Designing a minibinder for an SRPBCC family protein

The target, an SRPBCC family protein from Nocardioidaceae: MRALIRREVPLAVPAAAAWEYVTDWPSQSDWVPHTRVEHADPAAPARGVGGRIRAWSGLGRIGFWDTMTITSWEVRPDGGGRCEVLHTGTVVRGEGEFEVVADGPDASRFLWSELAVVPGGRLGALGWKVARPVIERLLDQGLAVLKERLEGGPEEAARA

The starting binder, 63 residues long: SRREELKELLEILEEVEEGIRDVAEEEKAKTSDPAEKREIEEEAEELLEAARRIKRMVKEELQ

Folding the sequences together gives this model.
């Protein structure tokens, strides 16, 4: 079965700044909990359709790979954009979406959606009922860090 | 630190275990069929055992 998780955070920065940061894939290592993100194929585009992204979520040998291919890429005149990925690994399956929507010249919203493939049957449904609120909380924690880093002063900007 | 992050992961796993027990009780309360209750309990135990295996790996890393 498929299940939708959708989270968002308002950002007190222009859409172009938010878009540049959230699509700088290695920067996700700074705000996604317990996750390191890198380009999976340096010969593929860093941004745009065909780009390949790889994330390790975990600590040391305890964790899993989440591999992705960018399947849709749109940049808007107002600086916002939309990116879709296909999860190509064995643990994380389904589709992801990153969208930045302008909210005037100095503000924006970041929307993170996952249409996850969940194992069917009662066991899958029970597991999802438990996992969903934990995943949503971890995503919200990550979005709070993202917000702090983008809206933060020179210290956060200089760390890049 | 790695040690602090491992302790946080252990706390998440303990929350997951508690959630499995809570959801299993909710699902059992939705049925009067003893066979269905047993199936729910068996499925919950499978999830709990998976969580326990990961917790053992975390505890080994903390040692």
């Amino acid at each position: 079965m498929r299940a939708l998780i959708r989270r968002e955070v308002p950002l007190a920065v222009p859409a172009a700044a938010a878009w540049e940061y959230v699509t700088d894939w290695p920067s996700q290592s700074d705000w996604v909990p317990h996750t390191r993100v890198e380009h999976a194929d340096p010969a593929a585009p860093a941004r745009g359709v065909g780009g390949r992204i790889r994330a390790w979520s975990g600590l040391g040998r305890i964790g899993f790979w989440d591999t992705m291919t960018i399947t849709s890429w749109e940049v808007r005149p107002d600086g916002g954009g939309r990116c879709e990925v296909l999860h190509t690994g064995t643990v994380v399956r389904g589709e992801g979406e990153f969208e930045v929507v302008a909210d005037g010249p100095d503000a924006s919203r970041f929307l993170w959606s996952e249409l996850a493939v969940v194992p069917g049957g009662r066991l899958g449904a029970l597991g999802w009922k438990v996992a969903r609120p934990v995943i949503e909380r971890l995503l919200d924690q990550g979005l709070a860090v993202l917000k702090e880093r983008l809206e933060g002063g020179p210290e956060e900007a200089a760390r890049a | 630190s790695r040690r602090e992050e491992l302790k946080e992961l252990l706390e998440i796993l303990e929350e997951v275990e508690e959630g499995i027990r809570d959801v299993a009780e909710e699902e059992k309360a939705k049925t009067s069929d003893p066979a269905e209750k047993r199936e729910i309990e068996e499925e919950a135990e499978e999830l709990l055992e998976a969580a326990r295996r990961i917790k053992r790996m975390v505890k080994e890393e903390l040692q």

The site includes a helical stretch of the target, where nonpolar Leu123, Leu126, Val130, Val134 and Leu138 lie among positively charged Arg122, Lys129 and Arg137. The target also offers Leu59 and Ile62 on strands, and His34 and Arg61 in loops. The binder meets this surface with two helices.

Nothing here is measured; every structure and outcome is a computed prediction. Each candidate is made from, and compared with, the best design so far, called the parent sequence.

1. What happens if the binder takes Glu5 to His in its first helix, with Glu39 to His and Leu47 to Met in its second? Predicted binding is about the same, and the parent sequence stays. His5 loosens the contact with target His34 and Leu59, and His39 loses a marginal one with target Arg122. Met47 lies against target Leu123 and Leu126 as leucine does, suggesting that one nonpolar side chain can stand in for the other.

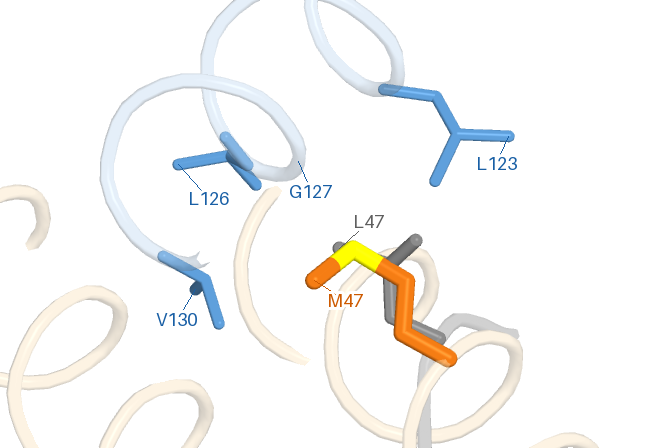
Leu47 to Met, with the old side chain in gray, the new in orange, and target Leu123, Leu126, Gly127 and Val130 in blue. Each close-up shows one of several predicted models, with close polar atoms joined by dashes; only those that persist from model to model count as bonds in the text.

2. Suppose Leu47 to Met comes with Glu39 to Met and Glu61 to Val instead? This candidate is predicted to bind more weakly and is dropped. It cannot be placed reliably on the target, so its contacts are unknown. Valine cannot keep Glu61's salt bridge to target Arg61, a plausible cost, though not one tested alone.

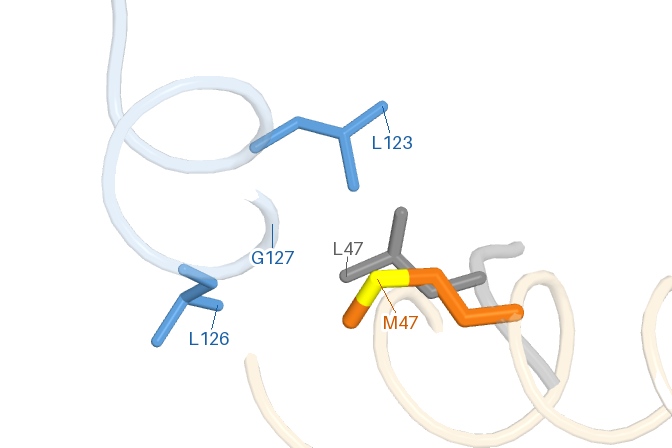
Leu47 to Met beside target Leu123, Leu126 and Gly127.

3. How does Leu9 to Met, in the first helix, fare by itself? It scores about level with the parent sequence and is not kept. Leucine only grazes target Ile62, whereas the longer, flexible methionine rests on both Leu59 and Ile62. Added contact need not mean stronger predicted binding.

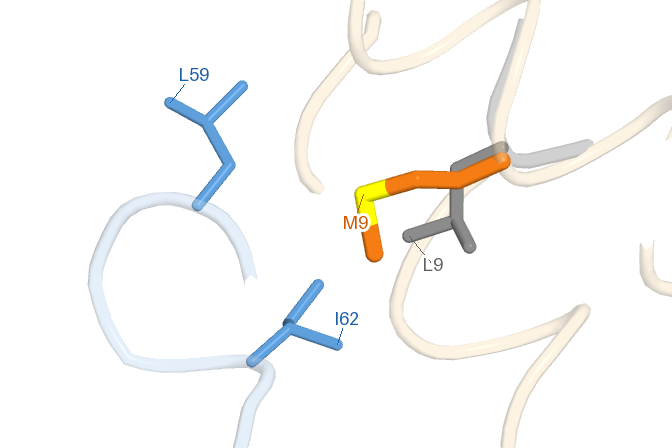
Leu9 to Met with target Leu59 and Ile62.

4. What about Lys7 to Leu and Glu25 to Ala, on the same helix? Predicted binding hardly moves, and the parent sequence stands. Neither original residue has a lasting contact with the target, which would fit a neutral result, but the candidate's placement is uncertain, so that reading is tentative.

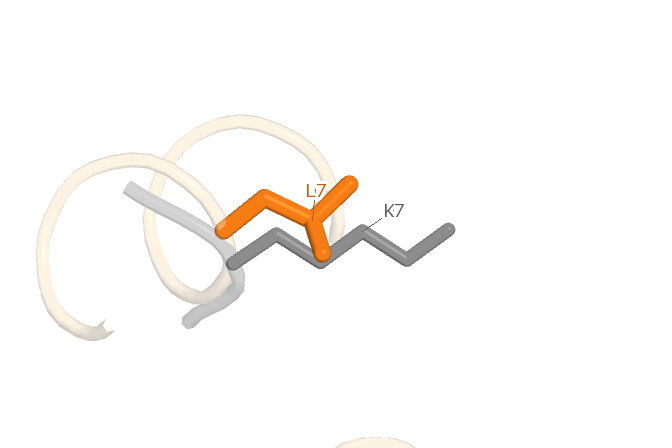
Lys7 to Leu, with no target residue near enough to draw.

5. What does Glu43 to Ile do in the second helix? The candidate is predicted to bind far more tightly and becomes the parent sequence. Glutamate forms a salt bridge with target Arg122; isoleucine gives that up, stays against the arginine, and also reaches target Leu123 and Leu126. Covering those leucines is probably worth more than the charge pair. Elsewhere, binder Ile12 and Glu39 settle against target Leu138 and Arg122 respectively, while binder Val16 eases off target Val130 and binder Leu47 off target Leu126.

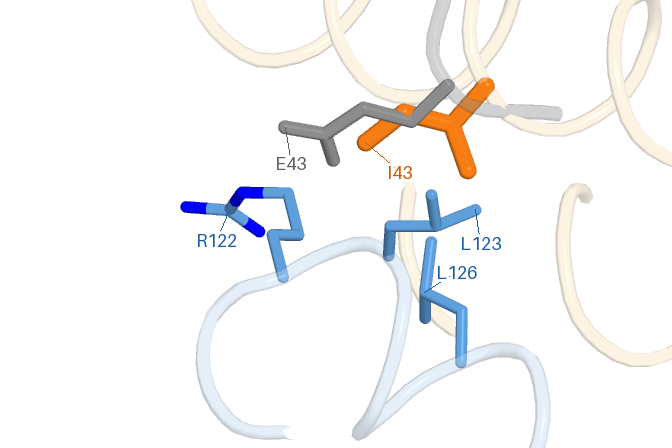
Glu43 to Ile with target Arg122, Leu123 and Leu126.

6. Where do Glu5 to Lys and Ile20 to Val, both in the first helix, take us? Predicted binding is stronger, and both mutations are carried forward. Position 5 still touches target Leu59, and the smaller Val20 still touches target Val130. These contacts do not explain the gain, and neither mutation can claim it alone.

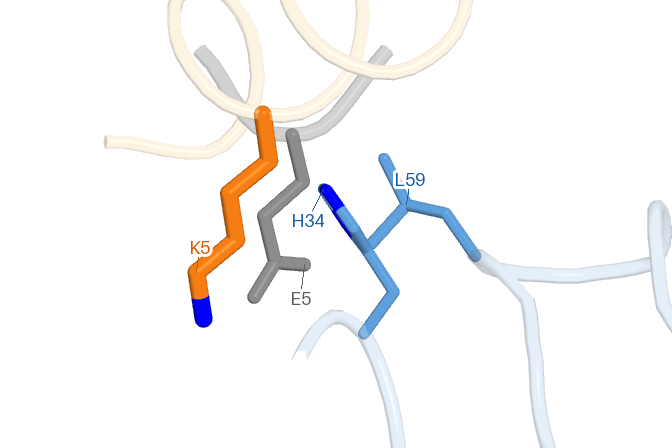
Glu5 to Lys near target His34 and Leu59.

7. What would you expect from Arg2 to Ala, Val16 to Glu and Glu39 to Asp? The candidate scores far below the parent sequence and is discarded, with no dependable model of its complex. Val16 sits at the edge of target Val130 and Val134, a nonpolar setting likely to disfavor a charge. Shortening Glu39 may also strain its salt bridge to target Arg122, while Arg2 has only a faint contact with target Leu59 to lose.

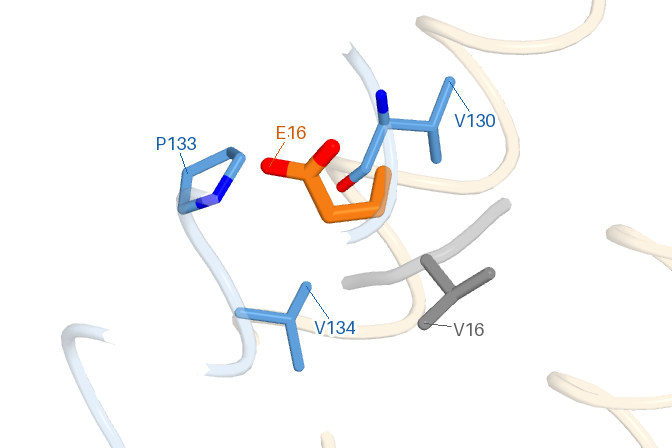
Val16 to Glu beside target Val130, Pro133 and Val134.

8. And from Ile12 to Tyr, Gly19 to Ile and Ile43 to Leu? The set is computed to be highly unfavorable and is rejected. With no trustworthy placement, we can reason only from the old contacts. Ile12 rests on target Leu138 and Gly19 lies near target Val130, so larger side chains could crowd both. Leucine branches differently from isoleucine and might also alter the fit at position 43.

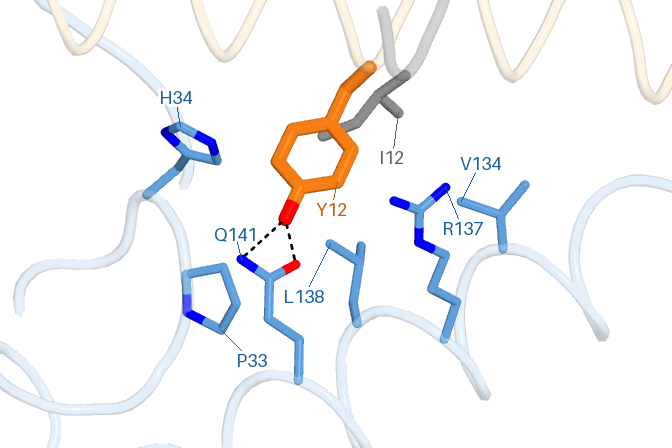
Ile12 to Tyr among target residues including His34, Val134, Arg137 and Leu138.

9. What if Leu9 to Met returns, now with Glu36 to Asp and Glu45 to Arg in the second helix? This candidate is predicted to bind better and becomes the parent sequence. Met9 trades a glancing contact with target His34 for packing against Ile62, Asp36 keeps the salt bridge to target Arg122, and position 45 remains without a steady partner. Binder Glu26 gains a salt bridge to target Lys129, and binder Ile40 meets target Arg122. Since Met9 alone is neutral in an earlier background, the credit stays with the combination.

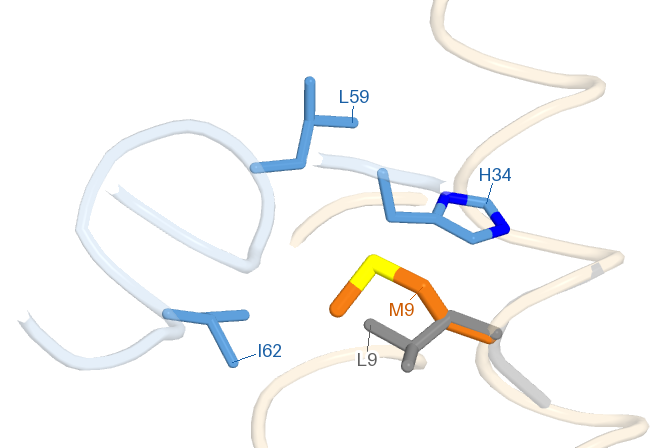
Leu9 to Met with target His34, Leu59 and Ile62.

10. How do Glu8 to Asp and Glu18 to Ala play out in the first helix? Predicted binding is essentially unchanged, and neither is adopted. The shorter Asp8 still offers a carboxylate, preserving both the hydrogen bond and the packing with target His34. Position 18 does not engage the target in either form.

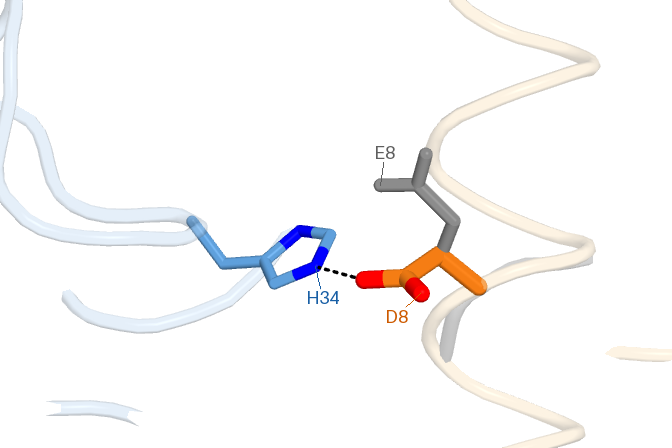
Glu8 to Asp next to target His34.

11. What comes of reversing a first-helix charge with Lys30 to Asp? The mutation is computed to be about neutral and is left behind. It removes a positive charge near target Lys129, but the aspartate forms no salt bridge in return. Perhaps the original repulsion is weak.

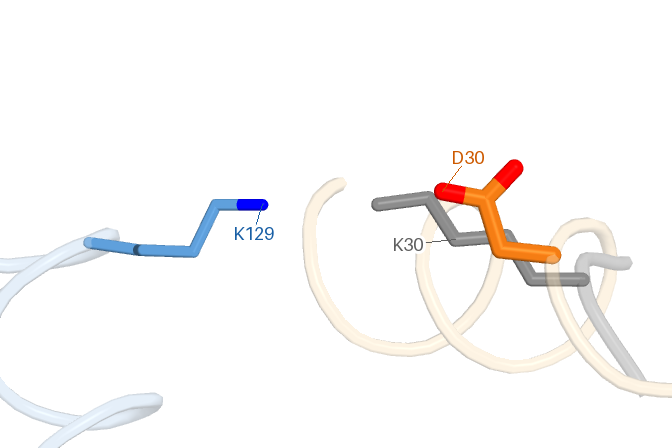
Lys30 to Asp near target Lys129.

12. How does the second helix respond to Glu39 to Leu, Ile43 to Met and Val58 to Phe? Predicted binding is much weaker, with no reliable bound arrangement, so the parent sequence stays. Leucine cannot keep Glu39's salt bridge to target Arg122, methionine may fit target Leu123 and Leu126 less well than Ile43, and phenylalanine may be too bulky where Val58 meets target Ile62. Any of these could contribute.

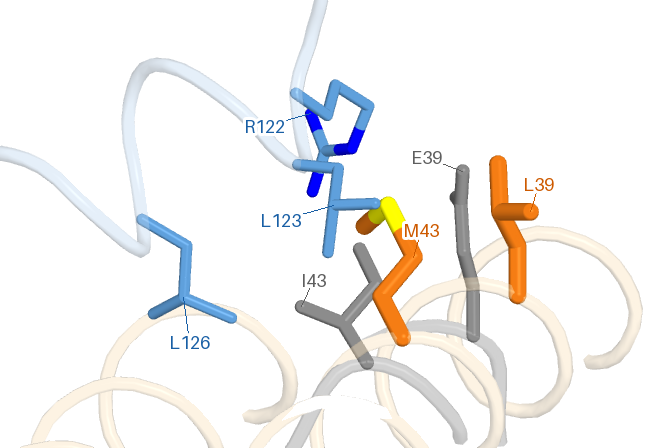
Ile43 to Met and Glu39 to Leu with target Arg122, Leu123 and Leu126.

13. What about Ile12 to Phe together with Val23 to Glu? The pair scores far below the parent sequence and is dropped, its position on the target unresolved. Val23 lies against target Lys129 and Val130; glutamate might pair with the lysine, but would also bring charge to the nonpolar valine. An aromatic ring at position 12 again accompanies a large loss, possibly by crowding target Leu138, though it is never tested alone.

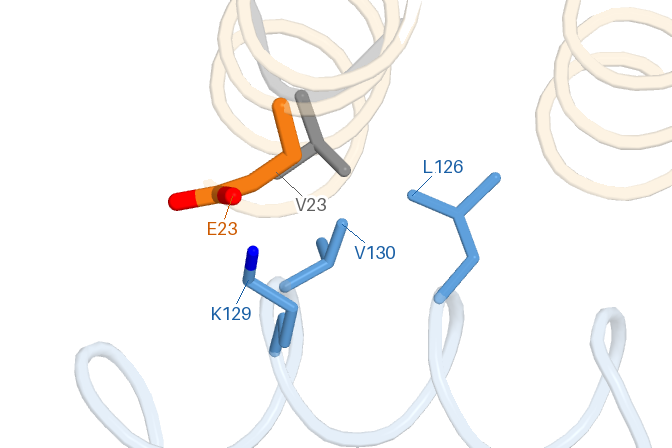
Val23 to Glu with target Leu126, Lys129 and Val130.

14. What follows from Arg21 to His and Ile54 to Leu, one in each helix? The candidate is predicted to bind about as well as the parent sequence, which is retained. Position 21 has no steady target contact before or after, and position 54 loses only a slight brush with target Ile62, so little seems to be at stake.

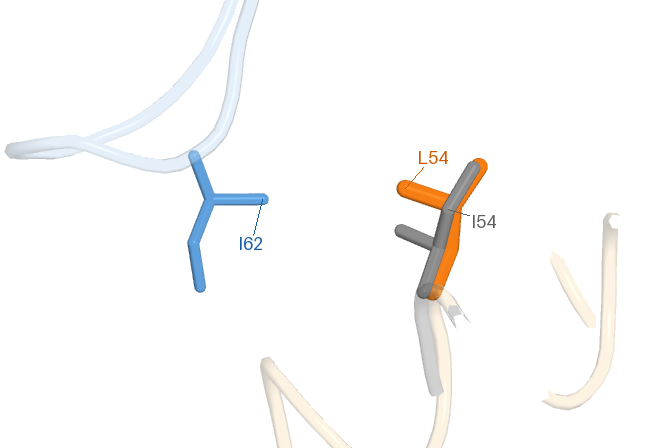
Ile54 to Leu near target Ile62.

15. Suppose the mutations are Glu27 to Arg, Ile40 to Ala and Glu60 to Met? They are computed to be strongly unfavorable and are not kept; no convincing complex emerges. Glu27 rests on target Leu126 and pairs with Lys129, so arginine could turn attraction into repulsion. Alanine would also remove much of Ile40's surface against target Arg122, whereas Glu60 only skims target Arg61.

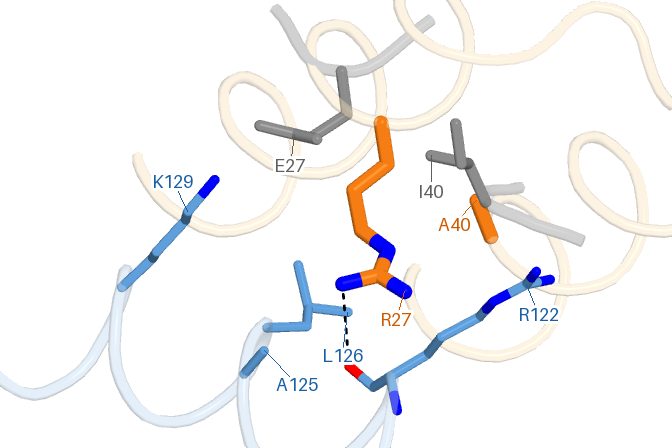
Glu27 to Arg and Ile40 to Ala with target Arg122, Ala125, Leu126 and Lys129.

16. What do two aromatic rings, from Ile43 to Tyr and Met57 to Phe, bring to the second helix? The candidate is predicted to bind far worse and is set aside. Tyr43 still meets target Arg122, Leu123 and Leu126, and Phe57 still meets target Ile62. Yet binder Glu26 and Glu61 lose their salt bridges to target Lys129 and Arg61, and binder Val58 leaves target Ile62. The rings may keep their own contacts while displacing others.

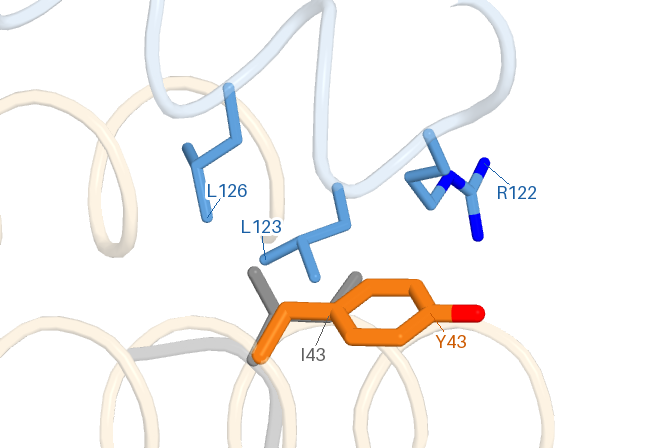
Ile43 to Tyr with target Arg122, Leu123 and Leu126.

17. How do Leu47 to Ala and Glu60 to Asp fare on that helix? Predicted binding is weaker, and the parent sequence stays. Alanine no longer reaches target Leu123, and aspartate loses a marginal contact with target Arg61. The missing nonpolar packing seems the likelier cause, although the two mutations are not separated.

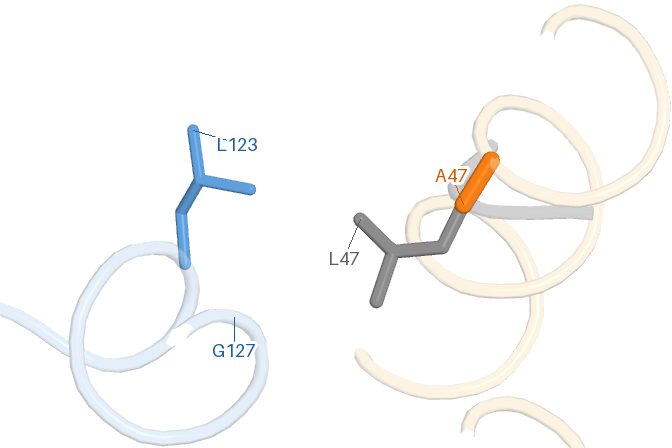
Leu47 to Ala beside target Leu123 and Gly127.

The best design overall is candidate 9, predicted to bind far more tightly than the start, with a confidently modelled interface. It carries Glu5 to Lys, Leu9 to Met, Ile20 to Val, Glu36 to Asp, Glu43 to Ile and Glu45 to Arg.

Its sequence: SRREKLKEMLEILEEVEEGVRDVAEEEKAKTSDPADKREIEEIARELLEAARRIKRMVKEELQ

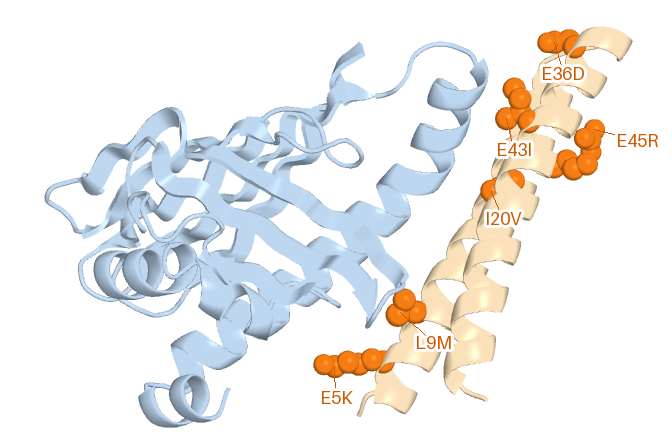
The final complex, with the target in pale blue, the binder in pale orange and the side chains that differ from the start as orange spheres.

So what does this target want? The predictions favor medium-sized nonpolar side chains along its helical stretch. The clearest case is binder Ile43, against target Arg122, Leu123 and Leu126, the only mutation to give a gain by itself. Binder Leu47 adds cover on target Leu123, binder Val20 and Val23 on target Val130, and binder Ile12 on target Leu138. At the strands, binder Leu6 meets target Leu59, while binder Met9, Met57 and Val58 gather around target Ile62.

Around this core, the favored design uses acidic side chains: binder Asp36 and Glu39 for target Arg122, binder Glu26 and Glu27 for target Lys129, binder Glu15 for target Arg137, and binder Glu61 for target Arg61. Either acid at binder position 8 can hydrogen bond to target His34.

The warnings are less certain, because each comes from combined mutations. In the binder, the predictions lean against aromatic rings at 12, 43, 57 and 58, added bulk at 19, negative charge at 16 and 23, positive charge at 27, and trimming 40 or 47 to alanine. Every candidate that replaces Ile43 is predicted to bind far more weakly, so that is the first residue to keep.